Designing a minibinder against a NUDIX hydrolase

A valine on one helix of the target, a NUDIX hydrolase from Pseudomonadota, lies in the middle of this site, with aromatic residues on nearby strands and charged side chains around it. The binder has 82 residues and meets the site with its opening loop and its first and third helices. All structures and outcomes here are model predictions, unverified by experiment.

Target sequence: MAGVEVDPQMKEISNVILMRDNKILLGLRSADRATFPGCWAVPGGHLEPGETAEEAALREMQEELGVSVGNLSVLEPIALEADNQSILFHMFTATQWQGGEPLIQNEEHSKIHWFSITEACVLENLALEGYRKCFSALTED

Starting binder: QLFPLGFTDEELLNFIKFRASEKSDISDEEVEESFEEILEEIREALADMTDASIEEVARRLHEVLDRQIERLEERRRARRAQ

Backbone model:
């Protein structure tokens, strides 16, 4: 190894698409956020040290929306390369949860909204363009 | 029908109402009254996009909707001026 081997610092994020009645839940990121302010995003957050992607997904759903997700289905991850950073978004869906109606629990999002999958695919201000392909695949039974 | 997006008329109407509420103070009723006109404009605007990416279709859809919302605002102003 040259004394400076580039081991990319990959940030890992878990996102959960809650699904109900052929709709998905997105959150509008608060206008004062450092990244993607005012964009619709799939709820989630960074993995903590020692967490699996699944563990982070479950924790974030409790923290952000107050729900305990019962099962996760794994989707293709979304990879983003920007400004010398690699970010891997672990994508999950969930159709069952406890804790009642998902409700914003912190200030990371200004609101949440249930979109049909077709609506979500065409939103103007999605945080990731890779979401469109991800969402469009959800119309398959 | 917006191929390949797959909107039902109901989904499309609800999406138009959503966008109008985000962009303006146009009421749901005003959108409903004009829905057939707006639908026709969307169909015409998207007619040549059979091979376009979903991103390009979304962009064109938003351009059309913004135009239509502006027309509804103009129509409202014209009624009040009478």
């Amino acid at each position: 190894m040259a004394g400076v081997e580039v081991d990319p610092q990959m940030k890992e994020i878990s996102n959960v698409i809650l699904m109900r009645d052929n709709k998905i839940l997105l959150g509008l990121r608060s206008a004062d956020r450092a990244t993607f302010p005012g964009c619709w995003a799939v709820p989630g957050g960074h993995l903590e040290p020692g967490e699996t992607a699944e563990e982070a997904a479950l924790r974030e759903m409790q923290e952000e929306l107050g729900v305990s997700v019962g099962n996760l289905s794994v989707l293709e991850p979304i990879a983003l390369e920007a400004d010398n950073q690699s970010i891997l978004f672990h994508m999950f869906t969930a159709t069952q949860w406890q804790g009642g109606e998902p409700l914003i629990q912190n200030e990371e999002h200004s609101k949440i909204h249930w979109f049909s999958i077709t609506e979500a695919c065409v939103l103007e201000n999605l945080a990731l363009e890779g979401y469109r392909k991800c969402f469009s695949a959800l119309t398959e039974d | 029908q917006l191929f390949p997006l797959g909107f039902t008329d109901e989904e499309l109407l609800n999406f138009i109402k959503f966008r109008a509420s985000e962009k303006s103070d146009i009421s749901d009723e005003e959108v409903e009254e004009s829905f057939e006109e707006i639908l026709e404009e969307i169909r015409e605007a998207l007619a040549d996009m059979t091979d376009a990416s979903i991103e390009e279709v979304a962009r064109r859809l938003h351009e059309v909707l913004d135009r239509q919302i502006e027309r509804l605002e103009e129509r409202r102003r014209a009624r009040r001026a009478q």

Trp40 and residues numbered above 100 belong to the target; all others named belong to the binder. Each candidate is compared with the parent sequence, the best design so far, and its substitutions carry forward only where stated.

Candidate 1. Does N14L/K23E retain, exceed or fall short of the parent's predicted binding? Result: it falls far short. The model cannot place this binder with confidence. In the parent's first helix, Asn14 only grazes target Glu119, while Lys23 forms a salt bridge with Glu124. Reversing that charge plausibly creates repulsion, though neither substitution is tested alone.

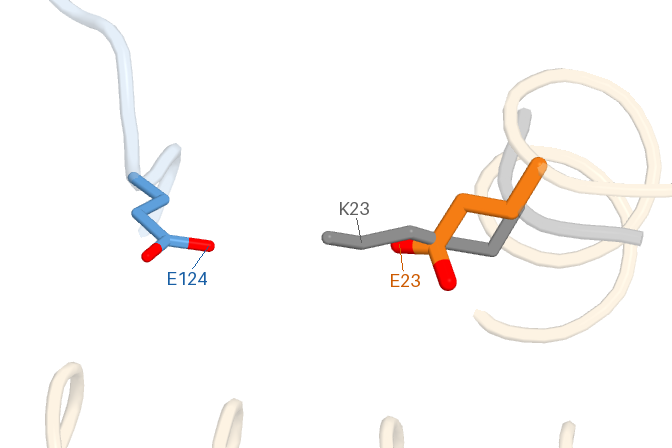
K23E beside target Glu124, with the old side chain gray, the new one orange and target residues blue. Each close-up shows one of several predicted models, with close polar atoms joined by dashes; the text counts only contacts that most of the models share.

Candidate 2. Is L5F predicted to bind more strongly than the parent? Result: no, about equally. Leu5, in the opening loop, rests against target Val122, whereas Phe5 makes a backbone hydrogen bond to Thr118. One contact may offset the other.

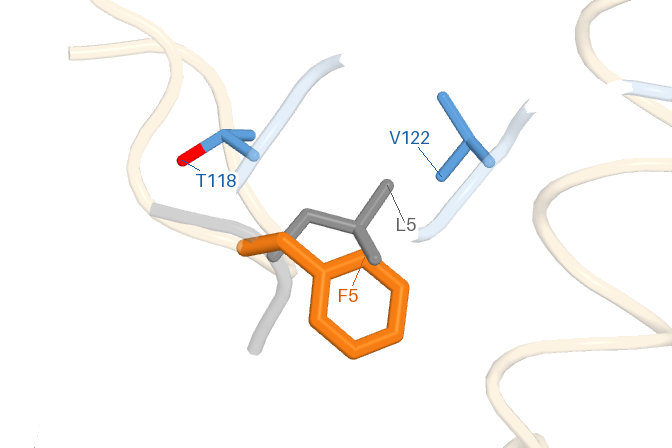
L5F with target Thr118 and Val122.

Candidate 3. How does E11N/F18Y affect predicted binding? Result: very unfavourably. No reliable binding mode emerges. In the parent's first helix, Glu11 hydrogen-bonds to target Ser116 and Thr118, and Phe18 nestles against Trp40, His113 and Phe115. The shorter asparagine may not reach, or the tyrosine hydroxyl may fit the aromatic patch poorly.

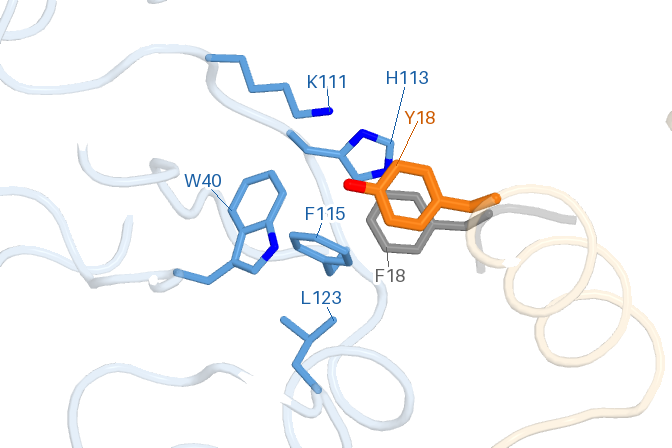
F18Y overlaid on the parent's pose, with target Trp40, Lys111, His113, Phe115 and Leu123.

Candidate 4. Does E11H/E22K damage predicted binding? Result: it does, severely. The binder's placement becomes uncertain. Histidine replaces the glutamate that bonds to Ser116 and Thr118, while Glu22, further along the first helix, has no lasting target contact to lose. A lysine there might repel target Lys111, but either substitution could be responsible.

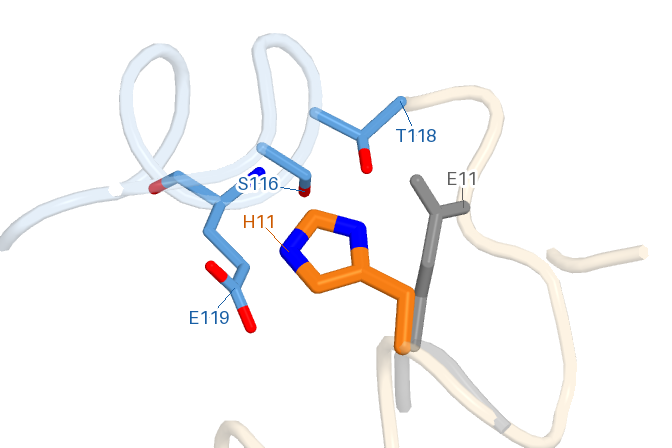
E11H overlaid on the parent's pose, with target Ser116, Thr118 and Glu119.

Candidate 5. Where does H62N stand against the parent in predicted binding? Result: it exceeds it. His62, in the third helix, hydrogen-bonds to the backbone of Val122 and Glu124 and lies against Leu123 and Glu124. Asn62 keeps the Val122 bond and the Glu124 packing. Fewer contacts do not explain a gain, though the compact amide may fit better. H62N carries forward.

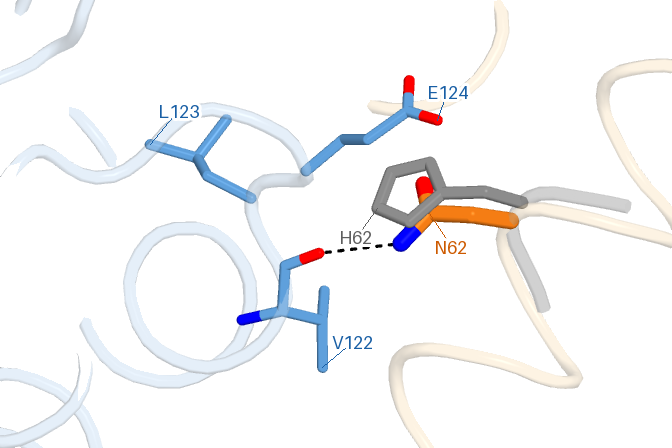
H62N with target Val122, Leu123 and Glu124.

Candidate 6. Is E11M/E55V a stronger predicted binder than the parent? Result: no, weaker. Glu11 now only brushes Ser116, Thr118 and Glu119, as does methionine. In the third helix, Glu55 lies against Arg132 and near the like charge of Glu129; valine scarcely reaches either. A new Leu5 backbone bond to Thr118 and Ala58 packing on Arg132 apparently do not compensate.

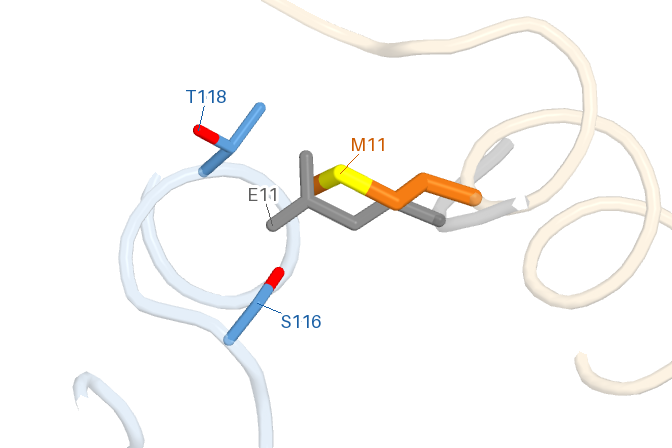
E11M with target Ser116 and Thr118.

Candidate 7. What does F7M do to predicted binding? Result: it leaves it essentially unaltered. Phe7, in the opening loop, covers Thr118, Glu119 and Val122. Methionine keeps the Thr118 and Glu119 contacts, suggesting that a flexible nonpolar side chain can stand in for the ring.

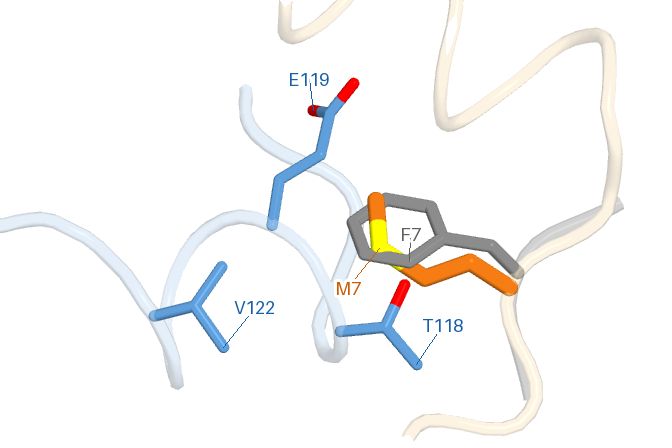
F7M with target Thr118, Glu119 and Val122.

Candidate 8. Does L5I/E55Q harm predicted binding? Result: it doesn't; binding improves. Ile5 keeps leucine's contact with Val122 and adds Thr118. Gln55 rests against Glu129 instead of Arg132, without glutamate's like charge. Better loop packing or reduced repulsion could explain the gain, and both substitutions carry forward.

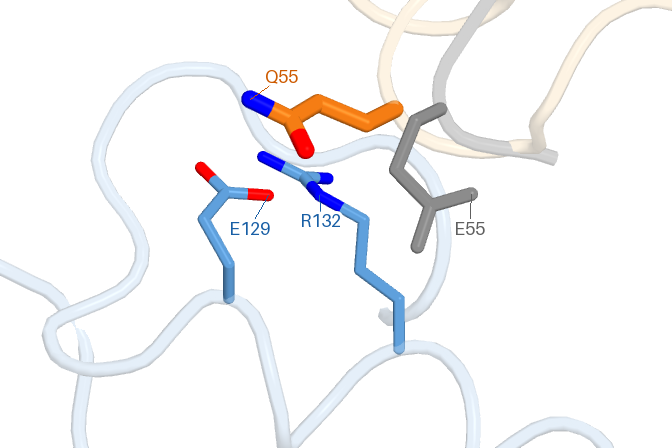
E55Q with target Glu129 and Arg132.

Candidate 9. Does E22I/L61D match, surpass or trail the parent's predicted binding? Result: it trails far behind. The model finds no dependable pose. Glu22 only skims Trp40 in the parent, but Leu61, in the third helix, presses on Val122. Putting a charge against that nonpolar surface is the likelier cause.

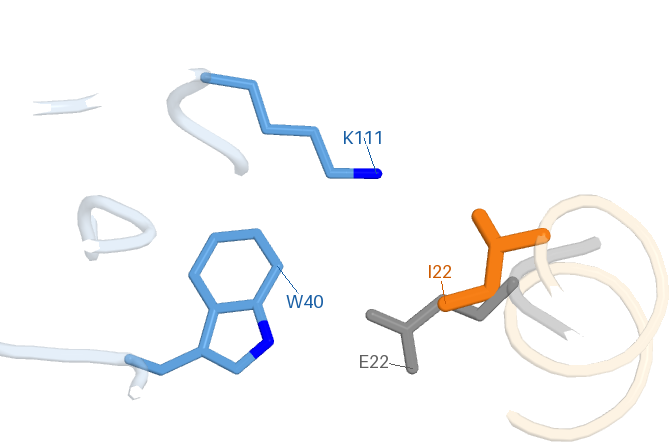
E22I overlaid on the parent's pose, with target Trp40 and Lys111.

Candidate 10. Is A58E expected to bind more strongly than the parent? Result: no, far more weakly. Both side chains touch Val122 from the third helix, but with glutamate, Ile54 loses Cys121 and Arg132, and Leu61 loses Val122. The larger, charged residue probably wedges the helix away.

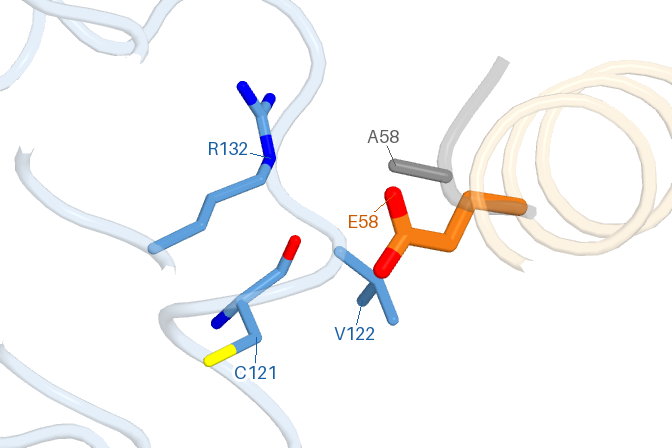
A58E with target Cys121, Val122 and Arg132.

Candidate 11. What is the predicted effect of L61A on binding? Result: strongly unfavourable. Trimming the leucine that meets Val122 leaves no trustworthy pose. Alanine adds no charge, so nonpolar bulk itself seems necessary, whether for the interface or for the binder's own fold.

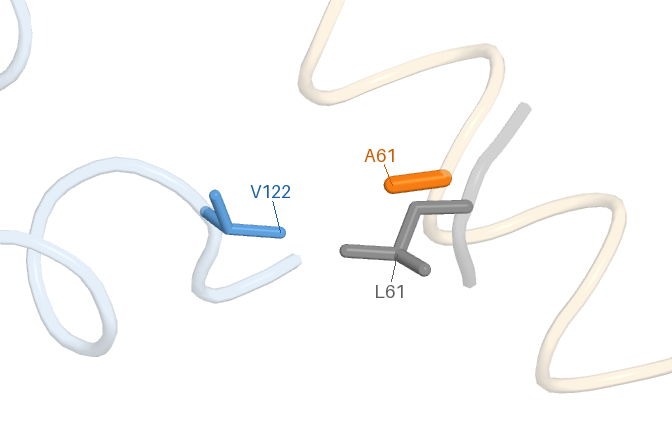
L61A with target Val122.

Candidate 12. Does F15A/Q55A weaken predicted binding? Result: it does, greatly. Phe15, in the first helix, spans Glu119, Val122 and Leu123; alanine offers only a backbone hydrogen bond to Glu119. Ala55 barely reaches Glu129, which glutamine lies against. Other contacts rearrange: Glu22 gains a salt bridge to Lys111, while Ile5 leaves Val122 and Asn62 leaves Glu124. The missing ring is a plausible cause, though not isolated here.

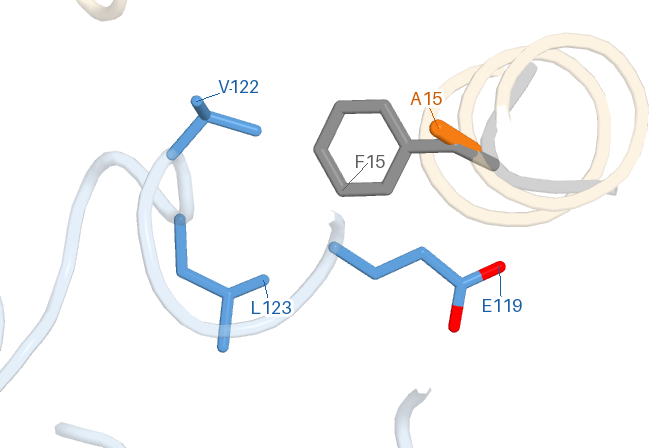
F15A with target Glu119, Val122 and Leu123.

Candidate 13. How does F18Q/E22V compare with the parent in predicted binding? Result: it falls far short. Gln18 only grazes Trp40 and Lys111, giving up phenylalanine's packing against Trp40, His113 and Phe115. Val22 loses glutamate's faint touch on Trp40. The aromatic packing looks the greater loss, though the substitutions come together.

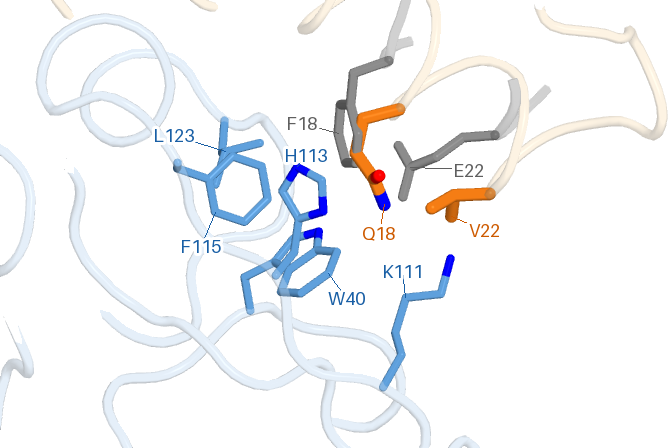
F18Q/E22V with target Trp40, Lys111, His113, Phe115 and Leu123.

Candidate 14. Is R19V a stronger predicted binder than the parent? Result: yes, stronger. Arg19, in the first helix, forms a salt bridge with Glu124, while valine makes no persistent target contact. Glu22, however, gains a salt bridge with Lys111. Removing the arginine may let the helix settle more favourably. R19V carries forward.

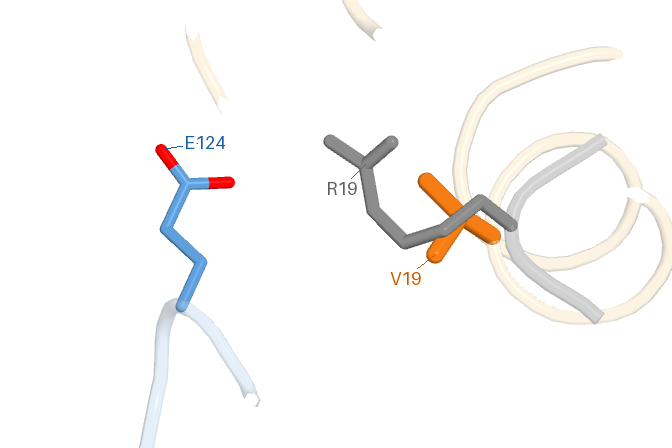
R19V with target Glu124.

Candidate 15. How does F18L/A58N change predicted binding? Result: it suffers badly. No convincing pose remains. Leucine removes the ring facing Trp40, His113 and Phe115, and asparagine puts a larger polar group where Ala58 meets Val122. Either could disrupt the fit.

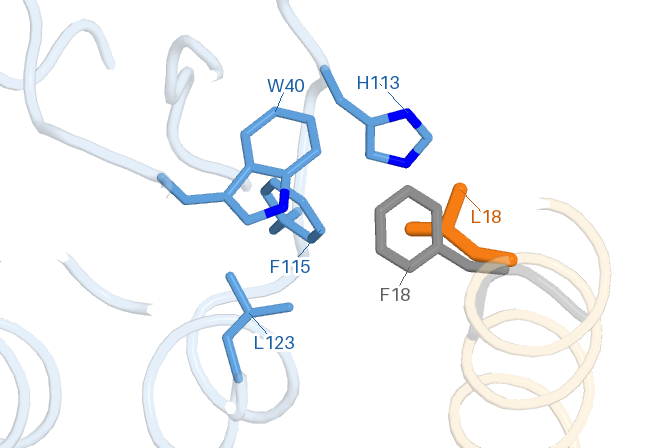
F18L overlaid on the parent's pose, with target Trp40, His113, Phe115 and Leu123.

Candidate 16. Does Q55E impair predicted binding? Result: it doesn't; binding is about the same. Gln55 now rests on Arg132. Glutamate only brushes Arg132 and Glu129, while Ala58 picks up contact with Arg132. This hints that Ile5 drove the gain in candidate 8, although the parent has since changed.

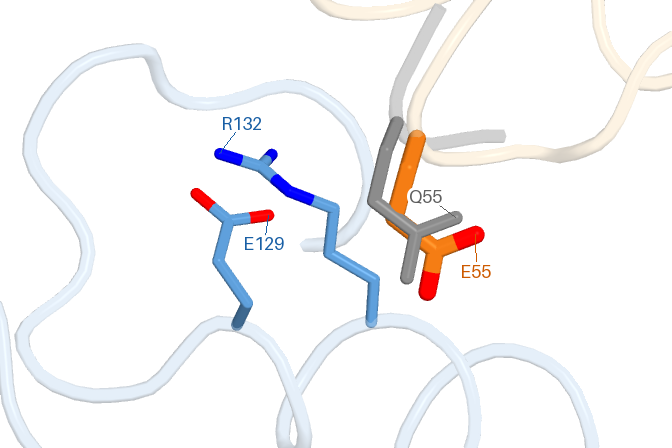
Q55E with target Glu129 and Arg132.

Candidate 17. Does F15L retain, exceed or fall short of the parent's predicted binding? Result: it falls far short. Leucine keeps the Glu119 contact but loses Val122 and Leu123, and a new hydrogen bond from Glu11 to Thr118 does not rescue it. Phenylalanine's broad ring seems needed to cover this surface.

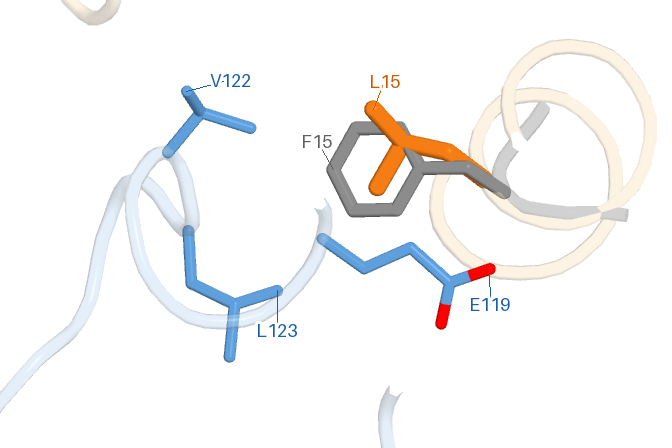
F15L with target Glu119, Val122 and Leu123.

The best design overall is candidate 14, carrying L5I/R19V/E55Q/H62N. It is predicted to bind far better than the starting design, with a confidently modelled interface.

Final binder: QLFPIGFTDEELLNFIKFVASEKSDISDEEVEESFEEILEEIREALADMTDASIQEVARRLNEVLDRQIERLEERRRARRAQ

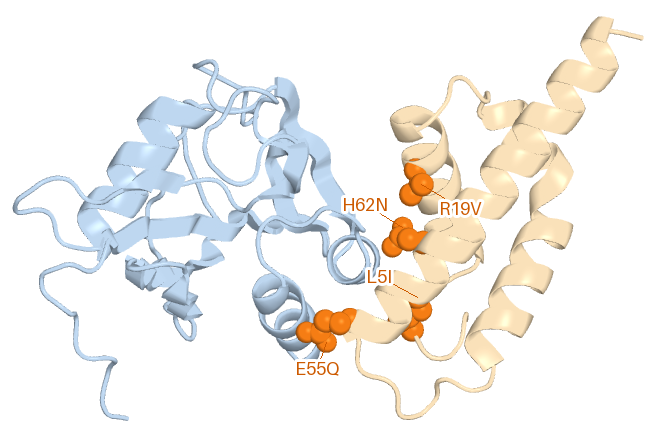
The final complex, with the target pale blue, the binder pale orange and side chains that differ from the start as orange spheres.

What does this target want from a binder? The predictions favor nonpolar packing around target Val122: phenylalanine at binder position 15, a small alanine at 58 and a bulky leucine at 61. Ile5 and Phe7 add to this cover and tolerate some nonpolar replacements, while Ile54 meets Cys121 and Arg132. Phenylalanine also appears preferred at 18, against Trp40, His113 and Phe115, although every change there comes with a second substitution.

Around that core, the predictions favor asparagine at 62, bonding to the Val122 backbone, and valine over arginine at 19. The final design pairs Glu22 with Lys111 and Lys23 with Glu124, and position 55 accepts glutamine or glutamate. The modelled results argue against shrinking residues 15 or 61, or placing a large or charged group at 58. Less certainly, they also discourage replacing Glu11 or Phe18 and reversing the charges at 22 and 23.